# A nanobody against a MarR family transcriptional regulator

The nanobody covers a patch of this MarR family transcriptional regulator made of a short strand, the loop leading into it, and neighboring helices. The surface is rich in charged side chains, with a leucine and a tryptophan among them. All structures and outcomes here come from computation, and none has been confirmed by experiment.

Target sequence: MAAKESKKGKARGGGIRVRRAYDPPEPEDGARVLVDRLWPRGLAKEDAQLDEWCKDVAPSAELRKWYGHEEERFAEFAERYRGELAEGAAAAAVERLRELAADGPLTLLTATKEVPRSNAAVLGEVLRGEG

Starting nanobody: DVQLVESGGGLVQPGGSLRLSCAASGRTSSVNAMGWFRQAPGKEREFIGAINLIDGRTYYALSEKGRFTISRDNSKNTLYLQMNSLRPEDTAVYYCAASSLKYSTTAETYDYWGQGTLVTVSS

Predicted starting complex, target first:
Amino acid sequence: MAAKESKKGKARGGGIRVRRAYDPPEPEDGARVLVDRLWPRGLAKEDAQLDEWCKDVAPSAELRKWYGHEEERFAEFAERYRGELAEGAAAAAVERLRELAADGPLTLLTATKEVPRSNAAVLGEVLRGEG
Amino acid sequence: DVQLVESGGGLVQPGGSLRLSCAASGRTSSVNAMGWFRQAPGKEREFIGAINLIDGRTYYALSEKGRFTISRDNSKNTLYLQMNSLRPEDTAVYYCAASSLKYSTTAETYDYWGQGTLVTVSS
Repeated sequence: MAAKESKKGKARGGGIRVRRAYDPPEPEDGARVLVDRLWPRGLAKEDAQLDEWCKDVAPSAELRKWYGHEEERFAEFAERYRGELAEGAAAAAVERLRELAADGPLTLLTATKEVPRSNAAVLGEVLRGEG
Repeated sequence: DVQLVESGGGLVQPGGSLRLSCAASGRTSSVNAMGWFRQAPGKEREFIGAINLIDGRTYYALSEKGRFTISRDNSKNTLYLQMNSLRPEDTAVYYCAASSLKYSTTAETYDYWGQGTLVTVSS
């Protein structure tokens, strides 16, 4: 049986995953990077098992407050957030995270409850070149 | 626990150079990064740069323009900050810090701190 193309075989195999910071760590996570501006409420540092906290890629406070996690605003949020990721410190951090992902599996962590509509989901697409 | 002791601060003329050292002792296996912060009079503590102790890679605040270089000796218990082309605005207390995270530019994630060493740049 040809193994389905898996991501944990070599550095390439793991790819980029998005998970909640509150979910239990998994060995397949690889590098665990928090991408929110604020530390997740109620999460002890030792329980998070983070490798990195990369605040430079978090959405601006203004954009986050405007979004308010309103579902109908997500499309505009994603477009504006991609714009923030293209400039300044955020762009440099995006390049660094791409280098990290090339070295092995990378898991982006967020406290956001609705992961598919999170900053981390958008960032994951940017890191994969989707968009 | 981890103890950090900075040394090498002092008075230096504008344009001069200075190398700070930070000796780490104790449970150094509990930290994954060591770095430097500074605090100028009347300002907030500012991240300068750090080294990931696991892979040896250094990283710097985006605002850092390459005048400062972080390195460590082979024992990996001593961290250095080489500061070149010093200016009066570099006057600050310089702090060594260590974190259980491999990467963070945020002081609140650095668990251990030295007492600081004063660098004064003045003619």

Residues are numbered sequentially along each chain, without an antibody numbering scheme. The binder's CDR3 loop makes most of the contacts, around target Lys45 and Leu50 through Lys55. Each design is compared with the working design, the best so far, which is initially the starting nanobody.

## CDR3 along the target's loop and strand

We begin with Thr109Leu. Binder Thr109 rests against target Trp53 and has a backbone hydrogen bond to target Lys45. The change is disfavored by the calculation. No reliable binding arrangement emerges, so we can only infer that a wholly nonpolar side chain may suit this position poorly.

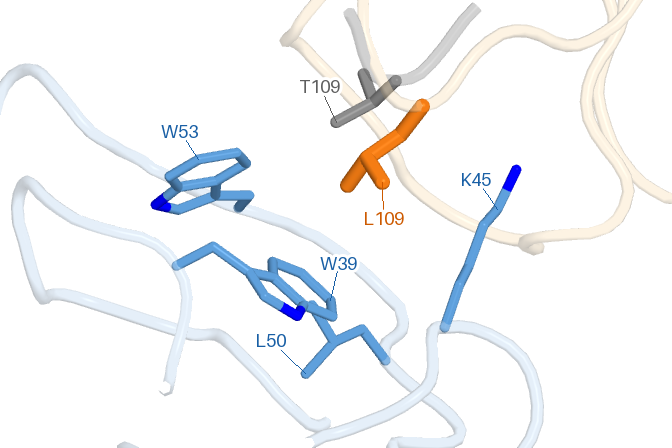
Thr109Leu near target Trp39, Lys45, Leu50 and Trp53, with the old side chain gray, the new one orange and target residues blue. Each close-up shows one of several predicted models, with close polar atoms joined by dashes; some don't hold up in repeat predictions, and the text doesn't count them.

Ser104Met lengthens a residue that only grazes target Trp53. Predicted affinity decreases, and the binder's placement becomes uncertain. Perhaps there is too little room for methionine.

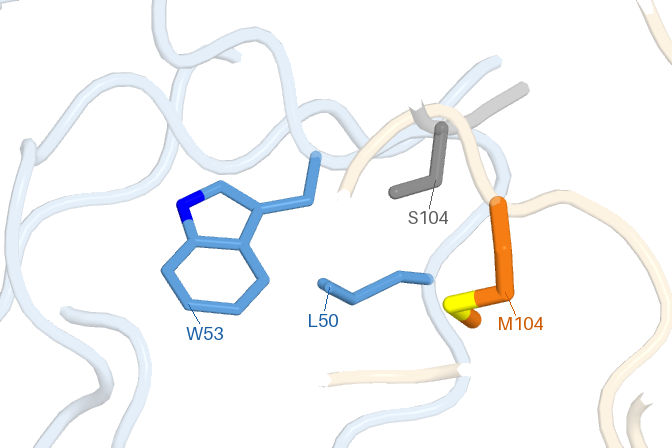
Ser104Met beside target Leu50 and Trp53.

Lys102Arg alters a residue that holds target Asp51 through both a salt bridge and a hydrogen bond between backbones. This design is a poorer predicted binder, with no dependable pose. Since arginine keeps the positive charge, side-chain shape may also matter.

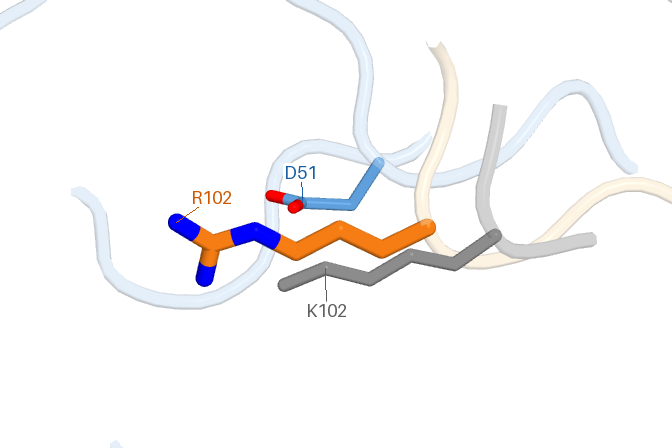
Lys102Arg with target Asp51.

Tyr103Trp and Asp111Thr come together. Binder Tyr103 lies against target Glu52 and Arg96 and shares a backbone hydrogen bond with target Trp53, while binder Asp111 forms a salt bridge with target Lys45. The pair is expected to hurt, and it leaves the complex poorly defined. The larger ring, the lost charge or both could be responsible.

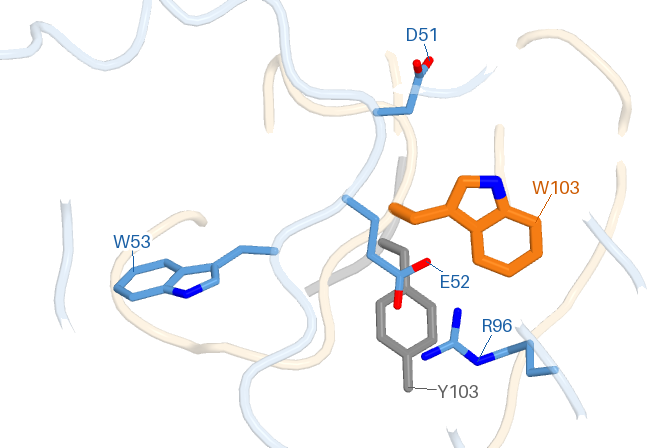
Tyr103Trp among target Asp51, Glu52, Trp53 and Arg96.

Thr109Asp puts a negative charge where threonine meets target Lys45 and Trp53. It is predicted to destabilize the complex. There are no trustworthy contacts to explain why, but a nearby lysine evidently does not guarantee that an acid is favored.

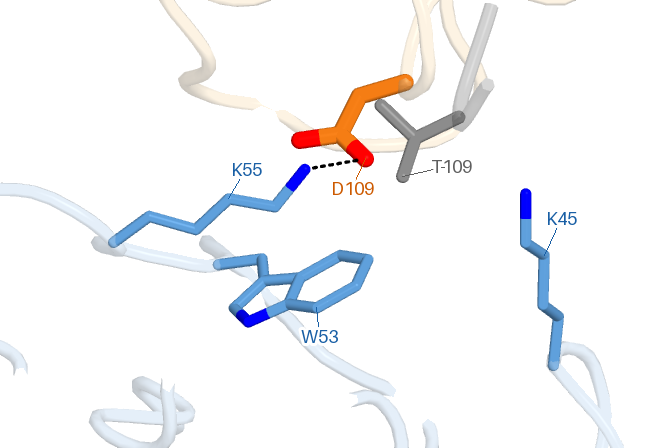
Thr109Asp near target Lys45, Trp53 and Lys55.

Leu101Phe replaces a leucine that sits against target Lys45 and Leu50. Predicted affinity increases, and this becomes the working design. The phenylalanine keeps both neighbors and also reaches target Trp39, Asp51, Glu52 and Trp53, probably because its broad ring fills the space more fully. Elsewhere, binder Tyr103 loses its backbone hydrogen bond and its contact with target Arg96, while binder framework residue Leu62 trades target Ala89 for Ala92.

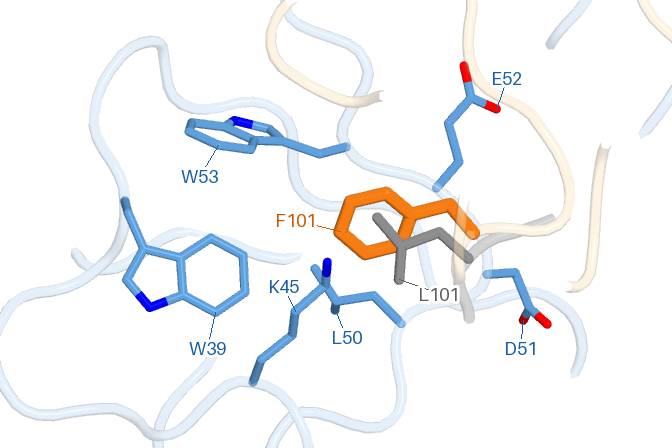
Leu101Phe among target Trp39, Lys45 and Leu50 through Trp53.

The next design combines Phe101Leu, which restores leucine at that site, with Thr106Asn, at a residue just brushing target Lys55 and Asp56. The calculation strongly disfavors it and cannot place the binder with confidence. Losing the ring probably contributes, given the previous comparison, but the asparagine's share is unknown.

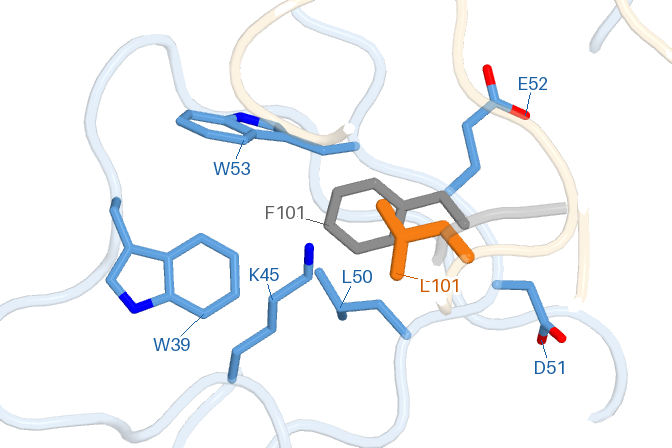
Phe101Leu among target Trp39, Lys45 and Leu50 through Trp53.

Thr109Phe introduces a ring where threonine touches target Trp53. Predicted affinity decreases sharply, and no clear pose remains. Together with the leucine and aspartate results, this suggests that position 109 prefers a side chain that is polar but uncharged.

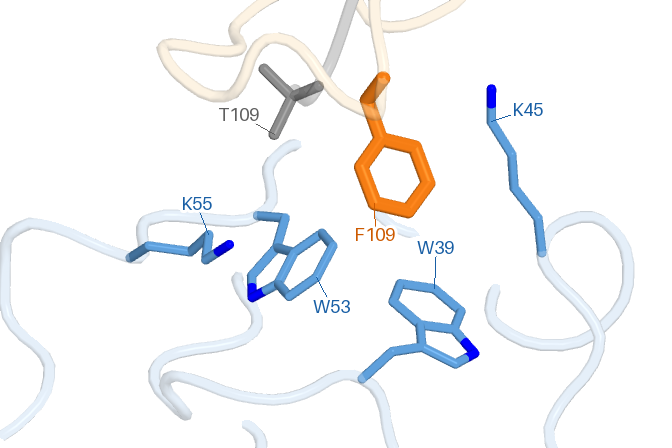
Thr109Phe near target Trp39, Lys45, Trp53 and Lys55.

Phe101Glu with Thr109Ile changes both the ring nestled among target Trp39, Lys45 and Leu50 through Trp53, and the threonine on target Trp53. The result is a much poorer predicted binder whose orientation is unresolved. A charge in a partly nonpolar site and the loss of a hydroxyl at 109 are both plausible costs, which this design cannot separate.

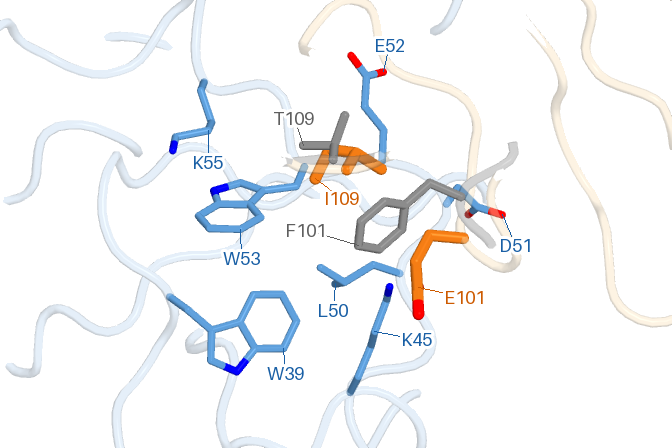
Phe101Glu and Thr109Ile laid onto the working design's pose, with target Trp39, Lys45, Leu50 through Trp53, and Lys55.

Lys102Tyr replaces the lysine that lies along target Asp51 and pairs with its charge and backbone. The change is expected to hurt greatly. Its contacts cannot be read reliably, but tyrosine cannot form the salt bridge. With arginine also disfavored, the site seems to need lysine's shape as well as its charge.

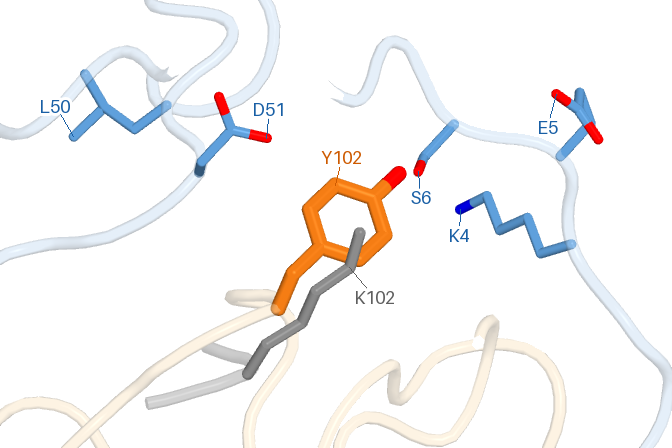
Lys102Tyr with target Lys4, Glu5, Ser6, Leu50 and Asp51.

## CDR2 and a target helix

Arg57Ile changes the CDR2 arginine that forms a salt bridge with Asp103 on a target helix. Predicted affinity decreases. Isoleucine makes only a glancing contact with target Ala2, so the missing charge pair is the likely cost.

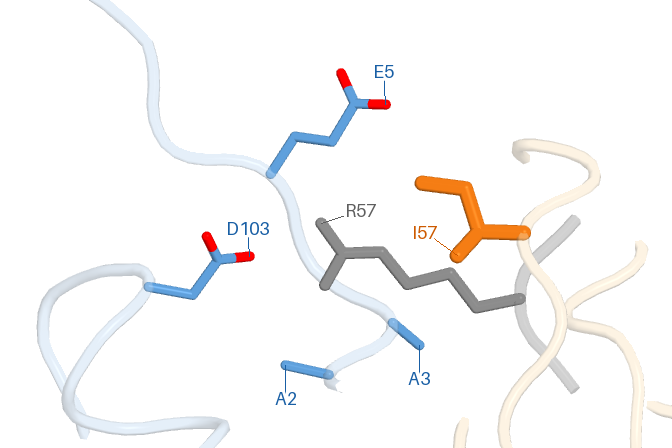
Arg57Ile with target Ala2, Ala3, Glu5 and Asp103.

## CDR3 from target Lys45 to Asp56

Thr106Trp enlarges the residue that lightly touches target Lys55 and Asp56. It is favored by the calculation and joins Phe101 in the working design. The tryptophan lies against target Lys55 and hydrogen bonds to target Asp56, while binder Tyr103 regains contact with target Arg96 and hydrogen bonds to it. The large ring probably spans a gap that threonine leaves open.

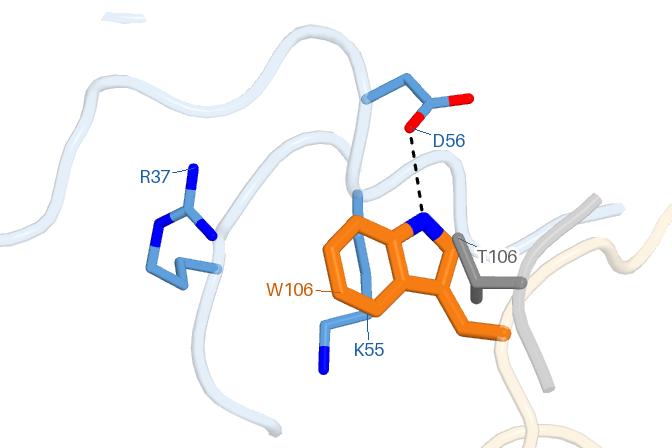
Thr106Trp near target Arg37, Lys55 and Asp56.

Phe101Met substitutes a flexible chain for the ring that contacts target Trp39, Lys45 and Leu50 through Trp53. This is predicted to destabilize the complex. Methionine keeps target Leu50 through Trp53 but loses Trp39 and Lys45. The binder also shifts, so its Trp106 loses the hydrogen bond to target Asp56 and its Glu108 no longer packs against target Lys55. A rigid ring at 101 may help seat the whole loop.

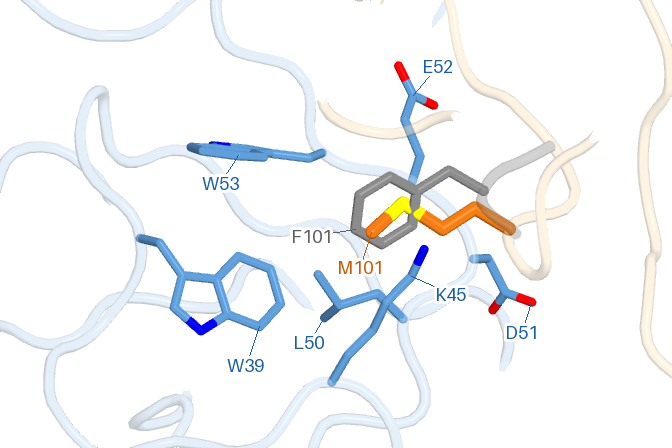
Phe101Met among target Trp39, Lys45 and Leu50 through Trp53.

Ser99Leu adds bulk to a residue in marginal contact with target Lys45. The design is strongly disfavored by the calculation and yields no convincing complex. The contacts do not explain this, though a small residue may be needed for the shape of CDR3.

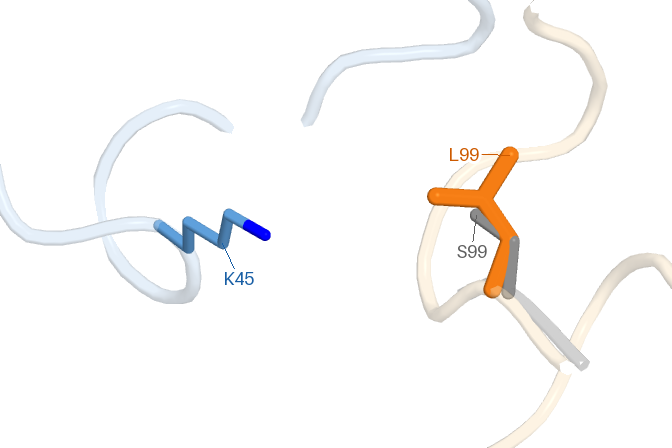
Ser99Leu beside target Lys45.

Glu108Asp and Thr109Gln alter adjacent residues. Binder Glu108 touches target Trp53 and Lys55, forming a salt bridge with the latter, and binder Thr109 rests on target Trp53. This is a better predicted binder, and both changes enter the working design. Asp108 keeps the salt bridge, while Gln109 contacts target Trp53 and hydrogen bonds to its backbone. Meanwhile, binder Phe101 loses target Trp39, and binder Trp106 loses its hydrogen bond to target Asp56. Glutamine fits the proposed preference for a neutral polar residue at 109, but neither change is tested alone.

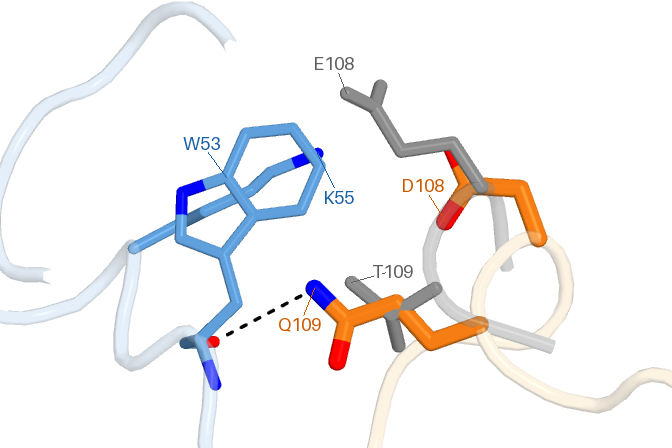
Glu108Asp and Thr109Gln with target Trp53 and Lys55.

Ser100His replaces a serine that hydrogen bonds to target Lys45. Predicted affinity is essentially unchanged, and the working design keeps serine. Histidine makes no consistent contact with the target, suggesting that this hydrogen bond contributes little.

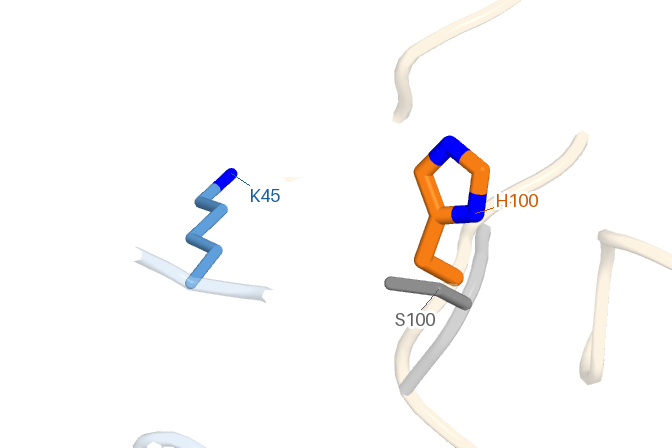
Ser100His beside target Lys45.

## The interface as a whole

The best design carries Leu101Phe, Thr106Trp, Glu108Asp and Thr109Gln. It is a far better predicted binder than the starting nanobody, although confidence in its modelled interface is only moderate.

Final nanobody: DVQLVESGGGLVQPGGSLRLSCAASGRTSSVNAMGWFRQAPGKEREFIGAINLIDGRTYYALSEKGRFTISRDNSKNTLYLQMNSLRPEDTAVYYCAASSFKYSTWADQYDYWGQGTLVTVSS

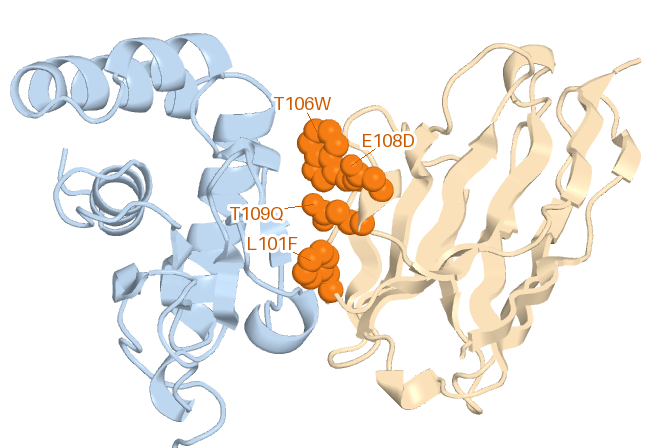
The final complex, with the target pale blue, the binder pale orange and the side chains that differ from the start as orange spheres.

The predictions favor a CDR3 with phenylalanine at 101, covering target Lys45 and Leu50 through Trp53, and tryptophan at 106, against target Lys55. They also favor keeping binder Lys102 opposite target Asp51 and binder Arg57 opposite target Asp103. Binder Asp108 and Gln109 are favored as a pair, offering an acid to target Lys55 and a neutral hydrogen bond partner to the backbone of target Trp53.

Other contacts in the final model have no separate test: binder Asp111 pairs with target Lys45, binder Tyr103 lies on target Glu52, and binder Leu62 meets target Ala89 and Ala92. The predictions argue against giving up the ring at binder position 101, replacing the basic residues at 57 and 102, putting larger nonpolar side chains at 99 or 104, and making 109 hydrophobic or acidic.